# Side-chain replacements in a minibinder against an SCP2 domain-containing protein

The target, from an SCP2 domain-containing protein of Gammaproteobacteria: MSVEFLSDEWFAKVKEIRDAAGDVSAPAALADLVINITVSGDGGEKALSLVGGMIEEGHRDEAPTTLILPPDLAKRIFIEGDQSAGMQGFMSGQIRIEGDMSKLMALQSAQPTDDQKQLMKQIQDITA

The starting design, a helical minibinder of 85 residues: SPERERQREKWEAALAYFAIFIRAAQREKRRRGGRLSPKMRRKLEELLGLTEQALREIPPETADEREARRRYRRVRRLIRRLLAN

Predicted complex (target, then binder):
């Protein structure tokens, strides 16, 4: 059963999936990477972060970089893995960056581990 | 003006993001004896199309516009070199 992206139920299900998976190894290039994400739309803002390349609820105070983008684009990029949507979003100005832009280099260069791929598939499967 | 500042920020963000792919491609080419994977080639081809679109859309009227165009032309040149071999 799928649930609406960024709903309270969505966050709860993502947490369940993450907790059941336990410690999932990140690629070495992403081990210390924290990027905040602000998803901004008509219904307000939602706070996420990428920690080690995986989505978490909320912002981390120590993150050097924040991405700001609308919900439909965030879903295309972070849930569906659509790099073309990312390229177009930056080109059009729909995605804004605050802070240290160089942190995006690590994100581009890393390949997800098999455990991360499986975790992402579970998250994709429950996301409407 | 706020409008000019936002436009500069947009170009800066796009150019910074494009640079990420260019640096990744350069590293791959060095590690693989001058070759790029088909996946990386497709990414660079898409990026080239977007770069050419930016050059069509940005007029050469203001100093900021001319500078953005210079930076996009440099990006285009780098992508073409990477795709050449």
């Amino acid at each position: 059963m799928s649930v609406e992206f960024l709903s309270d139920e969505w966050f709860a299900k993502v947490k369940e999936i993450r907790d059941a998976a336990g410690d999932v190894s990140a690629p070495a290039a992403l081990a210390d990477l924290v990027i905040n994400i602000t998803v901004s739309g008509d219904g307000g803002e939602k706070a996420l972060s990428l920690v080690g390349g995986m989505i978490e609820e909320g912002h981390r105070d120590e993150a050097p970089t924040t991405l700001i983008l609308p919900p439909d684009l965030a879903k295309r990029i972070f849930i569906e893995g659509d790099q073309s949507a990312g390229m177009q979003g930056f080109m059009s100005g729909q995605i804004r960056i605050e802070g240290d832009m160089s942190k995006l280099m690590a994100l581009q260069s890393a390949q997800p581990t098999d455990d991360q791929k499986q975790l992402m598939k579970q998250i994709q499967d429950i996301t409407a | 003006s706020p409008e000019r500042e936002r436009q500069r920020e947009k170009w800066e963000a796009a150019l910074a993001y494009f640079a990420i792919f260019i640096r990744a491609a350069q590293r791959e080419k060095r590690r693989r004896g001058g070759r790029l994977s088909p996946k990386m080639r497709r990414k660079l081809e898409e990026l080239l199309g977007l770069t050419e679109q930016a050059l069509r859309e940005i007029p050469p009227e203001t100093a900021d516009e001319r500078e953005a165009r210079r930076r996009y032309r440099r990006v285009r040149r780098l992508i073409r070199r990477l795709l050449a071999n």

The site was largely helical and rich in methionine. One stretch of the target presented Met87, Phe90 and Met91, with polar Gln83 and Ser84 nearby, and another presented Met101, Leu104, Met105 and Gln108. Between them, the chain ran through a loop at Gly93 and a strand carrying Arg96, Ile97 and Glu98. The binder faced the target with its first and second helices.

All the structures and effects on binding described here were computed, and none was measured in a laboratory. Each round made one replacement in the best design so far, the incumbent, and was judged against it.

Round 1. Ala14Arg, in the binder's first helix, decreased predicted affinity sharply. The alanine had rested against the target's Met91, whereas the arginine variant could not be placed on the target with confidence. A long, charged side chain probably had no room where a methyl group had met a nonpolar surface. The starting design remained the incumbent.

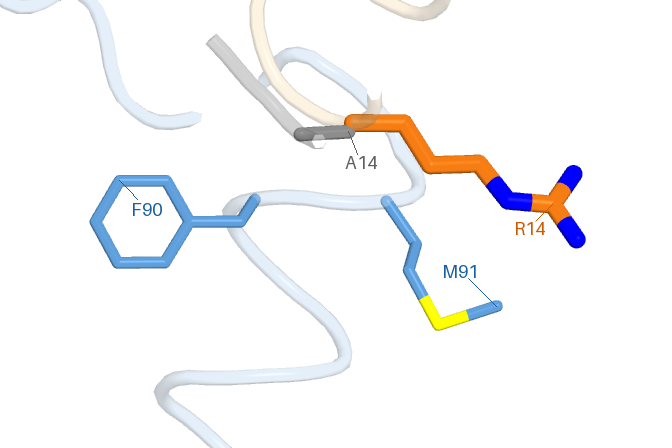
Ala14Arg, with the old side chain in gray, the new one in orange, and the target's Phe90 and Met91 in blue. These views use one predicted model apiece and draw its polar contacts as dashes; the text counts only contacts that most of the models share.

Round 2. With Phe18Ala, one turn further along, predicted affinity increased. The phenylalanine had only grazed the target's Met87 and Met91, but the alanine settled against Met91. The binder's Leu47 also reached Met91, while its Lys43 lost touch with Met87. Removing a bulky, poorly engaged ring may have let both helices fit more closely around Met91. This variant became the incumbent.

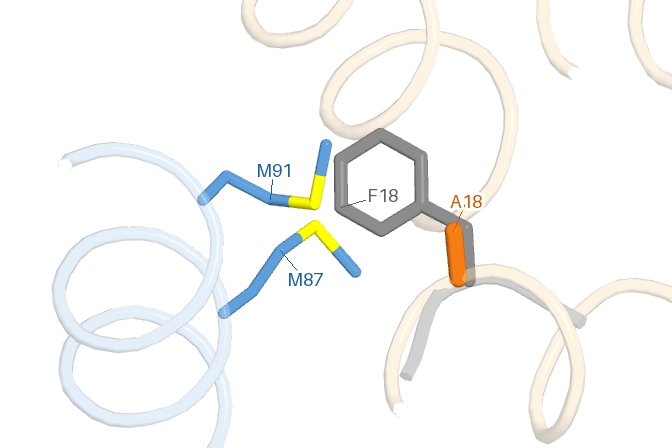
Phe18Ala beside the target's Met87 and Met91.

Round 3. Thr51Gln, in the second helix, brought a large decrease in predicted affinity and was dropped. The threonine had made only glancing contact with the target's Met91, yet glutamine left no reliable model of the complex. So faint a contact does not explain the loss, though the longer polar side chain may have crowded its neighbours.

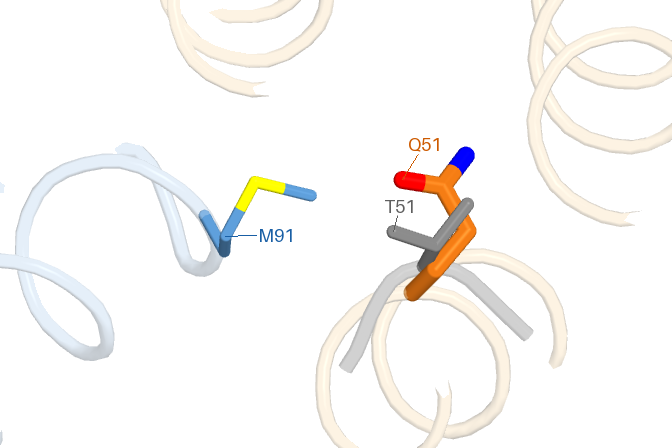
Thr51Gln with the target's Met91.

Round 4. Ala13Leu, in the first helix, left predicted affinity about the same. Alanine had touched the target's Ile97, and leucine extended that reach to Arg96 and Met101. Meanwhile, the binder's Ile20 lost the target's Leu104, and its Arg23 lost the target's Met105. The gains and losses plausibly cancelled, and alanine stayed.

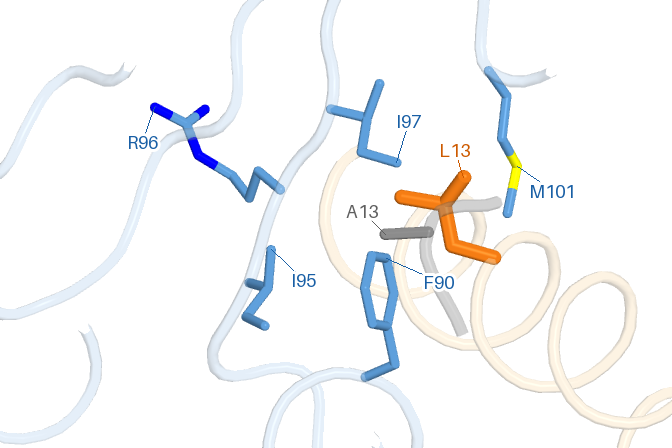
Ala13Leu among the target's Phe90, Ile95, Arg96, Ile97 and Met101.

Round 5. After Leu47Gln, in the second helix, predicted affinity was essentially unchanged. Leucine had lain against the target's Met87 and Met91; glutamine kept Met87 and hydrogen-bonded to the backbone of Ser84. The binder also shifted, making some first-helix contacts, such as its Tyr17 with the target's Leu104, and breaking others, such as its Lys10 with the target's Gly93. The exchange appeared to be an even one, and leucine was retained.

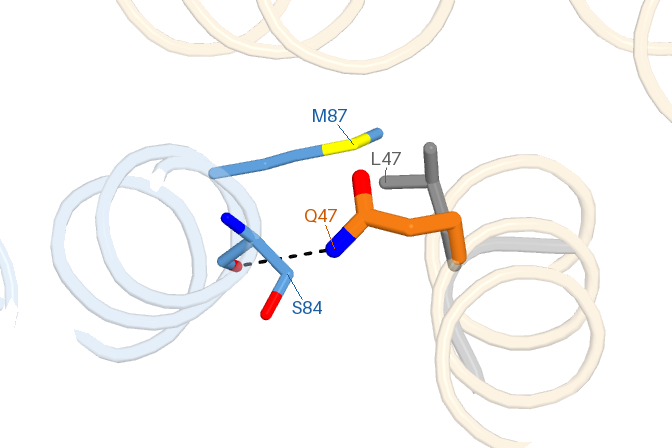
Leu47Gln near the target's Ser84 and Met87, with the old binder laid onto the new pose.

Round 6. Lys10Gln, in the first helix, made no appreciable difference to predicted affinity. Like lysine, glutamine sat against the target's loop at Gly93, and it added a hydrogen bond to that residue's backbone. Elsewhere, the binder's Ile20 parted from the target's Leu104. A neutral, flexible polar residue seemed acceptable here, but the new bond brought no net benefit, and the incumbent stood.

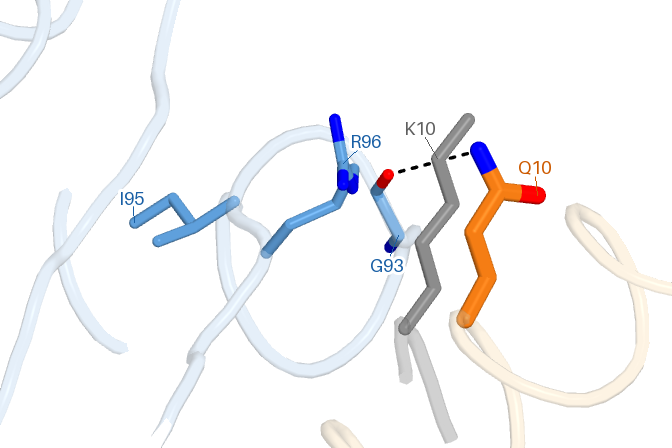
Lys10Gln alongside the target's Gly93, Ile95 and Arg96.

Round 7. Ile20Ala, later in the first helix, increased predicted affinity. Isoleucine had contacted the target's Leu104, Met105 and Gln108, while alanine touched only Met105. The contacts alone do not account for the gain, although the branched side chain may have been an awkward fit, and alanine generally favors a helix. Ala20 was carried forward with Ala18.

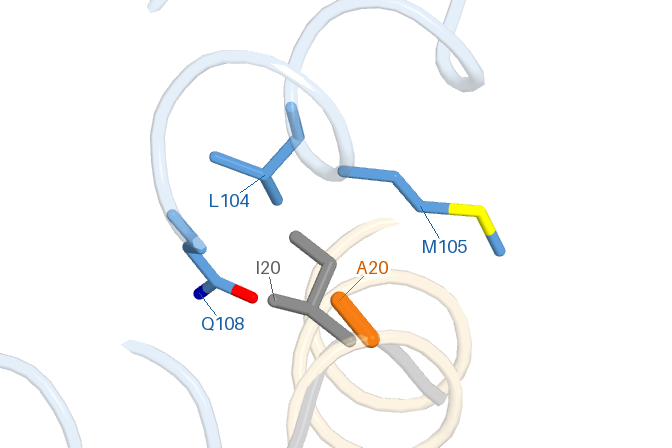
Ile20Ala facing the target's Leu104, Met105 and Gln108.

Round 8. With Tyr17Gln, in the middle of the first helix, predicted affinity decreased steeply. Tyrosine had spanned the target's Gly86, Met87, Phe90 and Gln108, linking the two helical stretches of the site. With glutamine, no dependable binding arrangement emerged, presumably because a slim amide could not cover the surface that the ring had. Tyrosine was kept.

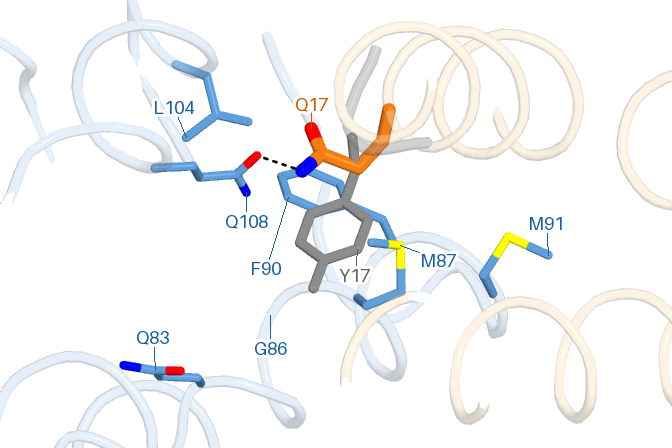
Tyr17Gln amid target residues including Gly86, Met87, Phe90 and Gln108.

Round 9. Tyr17Leu produced a large decrease in predicted affinity as well. The ring's contacts with the target's Gly86, Met87, Phe90 and Gln108 gave way to a complex too uncertain to interpret. Since leucine is nonpolar, hydrophobicity alone seemed insufficient, and the reach and flat face of the ring probably mattered. The incumbent was unchanged.

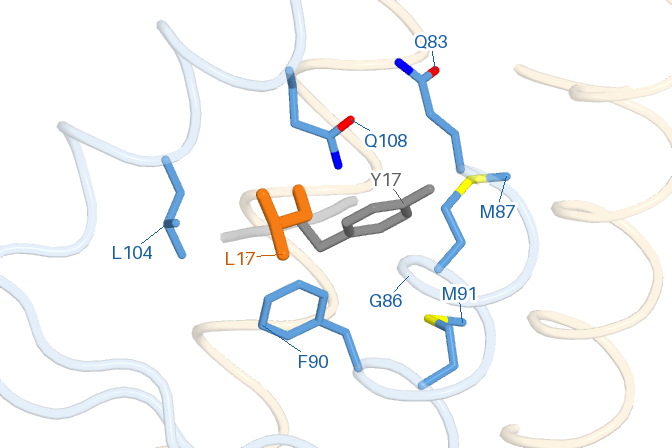
Tyr17Leu with surrounding target residues, among them Gly86, Met87, Phe90 and Gln108.

Round 10. Phe21Gln, a turn further along the first helix, greatly increased predicted affinity. Phenylalanine had leaned on the target's Met87, whereas glutamine merely brushed Gln108. The binder's Glu9 gained contact with the target's Glu98, and its Lys43 lost a hydrogen bond to the target's Gln83. These modest changes do not explain so large an effect, but shedding the ring may have let the helix seat better. Gln21 joined Ala18 and Ala20 in the incumbent.

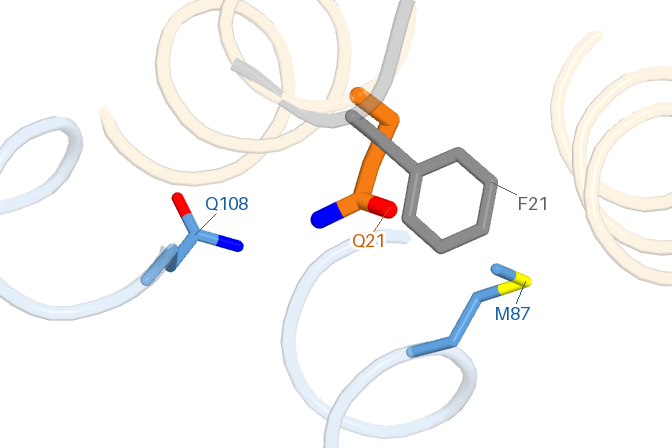
Phe21Gln with the target's Met87 and Gln108.

Round 11. The charge reversal Lys10Glu decreased predicted affinity and was set aside. Both side chains lay against the target's Gly93 and Arg96, and the binder's Tyr17 even regained the target's Gly86. The contacts therefore offered no clear cause. An acid near an arginine might look attractive on paper, but proximity did not yield a salt bridge here.

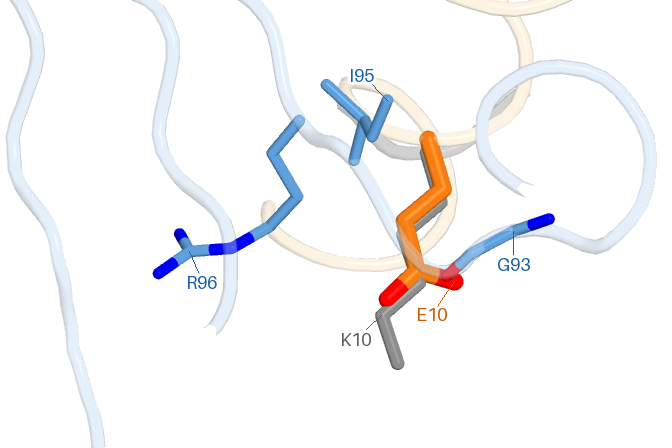
Lys10Glu next to the target's Gly93, Ile95 and Arg96.

Round 12. For Tyr17Trp, predicted affinity decreased. Tryptophan preserved the tyrosine's contacts with the target's Met87, Phe90, Met91 and Gln108, and added Gly86. The penalty was milder than those for glutamine and leucine on the previous incumbent, suggesting that this position suited an aromatic ring, preferably of tyrosine's size and shape. Tyrosine stayed in place.

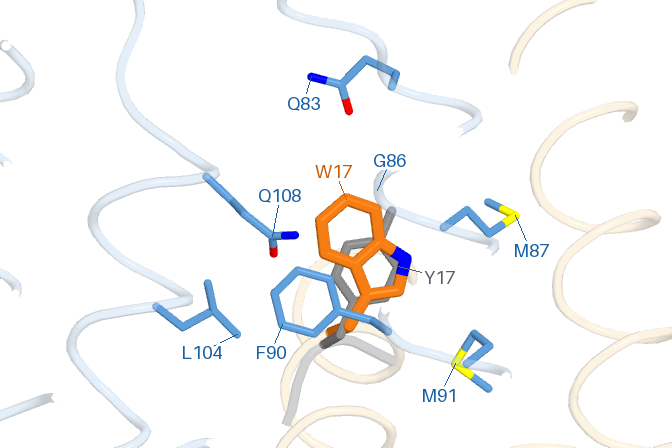
Tyr17Trp among target residues including Gly86, Met87, Phe90, Met91 and Gln108.

Round 13. Glu9Arg, early in the first helix, caused a steep decrease in predicted affinity. Glutamate had formed a salt bridge with the target's Arg96 and a backbone-to-backbone hydrogen bond with Ile97, despite lying near the negative Glu98. Arginine kept only a contact with Arg96, now positive against positive. The lost bonds probably outweighed any relief of repulsion from Glu98, and glutamate was retained.

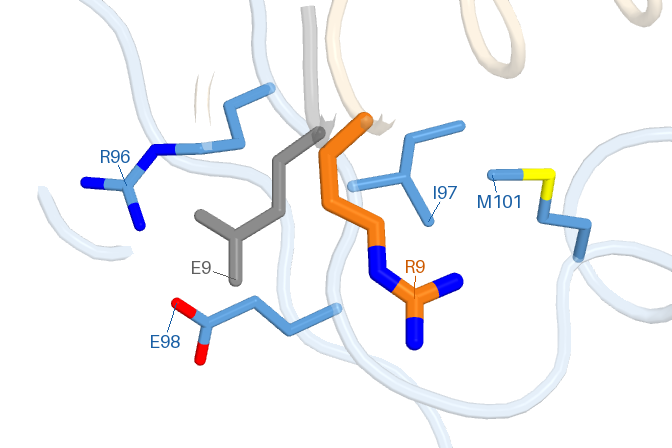
Glu9Arg beside the target's Arg96, Ile97, Glu98 and Met101.

Round 14. Tyr72Gln, in the third helix, decreased predicted affinity by a wide margin and was discarded. Tyrosine had scarcely reached the target's Met91, yet without it the binder's placement became uncertain. Direct contact explains little here. The ring may instead have supported the binder's own fold, holding the interface helices in position.

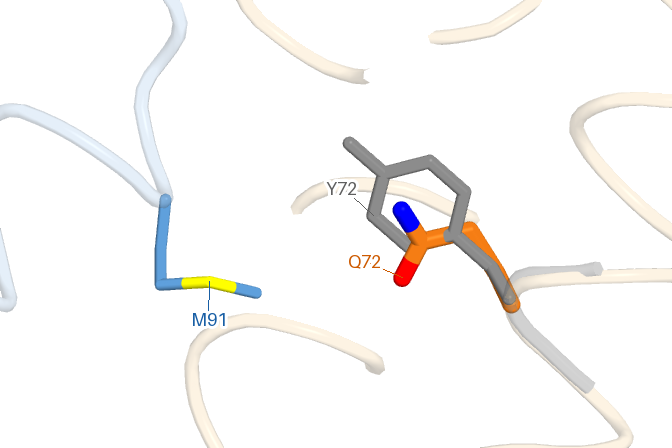
Tyr72Gln and the target's Met91, with the variant laid onto the earlier design's pose.

Round 15. With Arg6Tyr, near the start of the first helix, predicted affinity decreased greatly. Arginine had rested against the target's Arg96 despite their like charges. Tyrosine touched Arg96 and Met101 and hydrogen-bonded to the backbone of Ile97, but the binder shifted. Its Glu3 gained a salt bridge to the target's Arg96, while its Glu9 lost both that bridge and the backbone bond to Ile97. As in round 13, disrupting the Glu9 interactions was a likely cause, and the incumbent held.

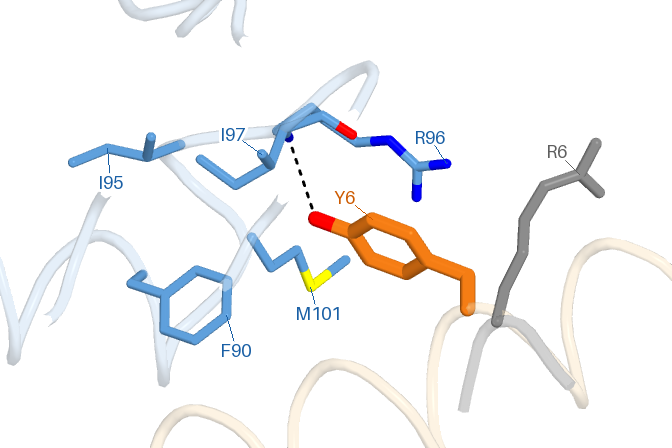
Arg6Tyr near target residues including Arg96, Ile97 and Met101, with the old binder laid onto the new pose.

Round 16. Lys10Tyr sharply decreased predicted affinity. Lysine had lain along the target's Gly93 and Arg96, but the tyrosine variant had no trustworthy position on the target. A rigid ring may have been unable to follow the loop as a flexible chain could. The replacement was not kept.

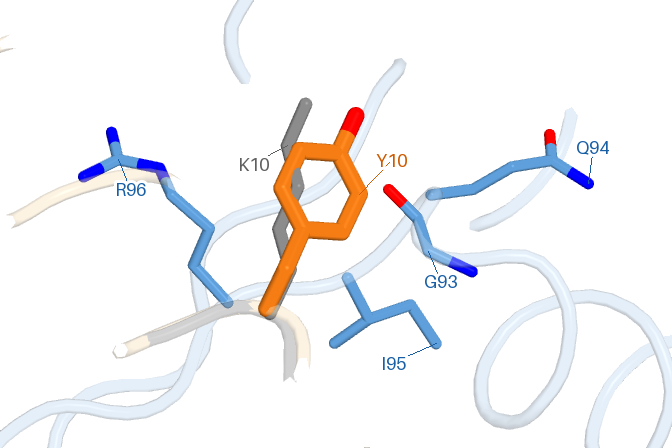
Lys10Tyr by the target's Gly93, Gln94, Ile95 and Arg96, with the variant laid onto the earlier design's pose.

Round 17. Lys10Phe led to a large decrease in predicted affinity too. In place of lysine's contacts with the target's Gly93 and Arg96, there was no convincing interface to inspect. Phenylalanine lacks tyrosine's hydroxyl, so that group was unlikely to have been the main difficulty in round 16. Lysine remained.

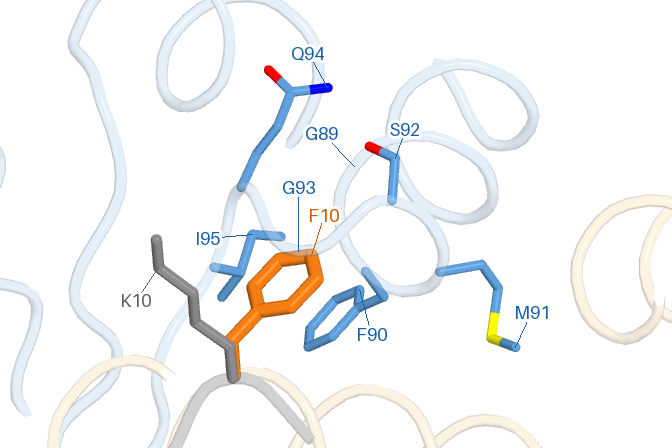
Lys10Phe with the target's Gly89 through Ile95, the variant laid onto the earlier design's pose.

Round 18. With Lys10Ile, predicted affinity again decreased steeply, leaving the incumbent in place. Lysine had met the target's Gly93 and Arg96, while the isoleucine complex could not be modelled reliably, so the problem extended beyond aromatic rings. Taken together, the replacements here suggested a preference for a long, flexible side chain with a polar tip that was not negatively charged.

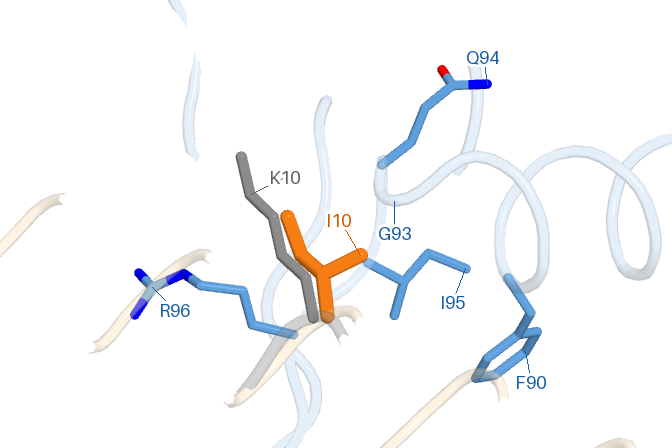
Lys10Ile near target residues including Phe90, Gly93 and Arg96, with the variant laid onto the earlier design's pose.

The best design overall was the incumbent from round 10. It carried Phe18Ala, Ile20Ala and Phe21Gln, its modelled interface was confident, and its predicted affinity was greatly increased over the start.

Its sequence: SPERERQREKWEAALAYAAAQIRAAQREKRRRGGRLSPKMRRKLEELLGLTEQALREIPPETADEREARRRYRRVRRLIRRLLAN

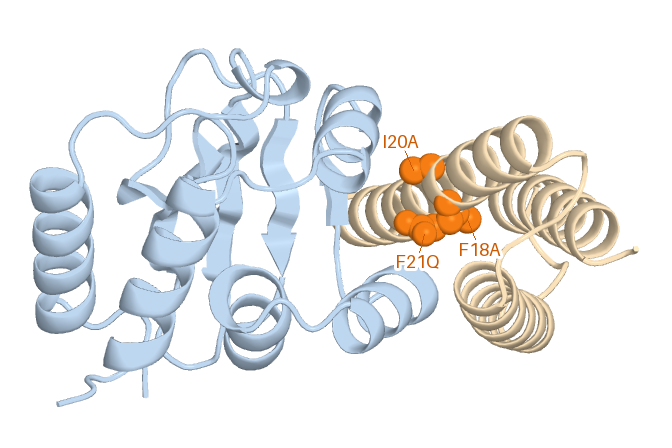
The whole final complex, with the target in pale blue, the binder in pale orange, and the side chains that differ from the start as orange spheres.

What, then, did this target want from a binder? At the centre, the predictions favored tyrosine at binder position 17, lying across the target's Met87, Phe90, Met91 and Gln108. Around it they favored less bulk: alanine at 14 and 18 against the target's Met91, alanine at 20 against its Met105 and Gln108, and glutamine over phenylalanine at 21. From the second helix, the binder's Leu47 and Leu50 covered the target's Met87 and Met91, and its Glu46 hydrogen-bonded to the target's Ser84, although positions 46 and 50 were never varied. Glutamine at 47 and leucine at 13 were tolerated without benefit.

At the target's strand and loop, the predictions favored glutamate at binder position 9, paired with the target's Arg96 and bonded through its backbone to Ile97. They preferred arginine to tyrosine at 6, and a flexible polar residue at 10, where glutamine had matched lysine in an earlier incumbent. They disfavored an acidic or hydrophobic residue at 10, arginine at 9 or 14, and a nonaromatic or larger side chain at 17. They also disfavored glutamine in place of the binder's Thr51 or Tyr72, residues that mattered to predicted affinity although they hardly met the target.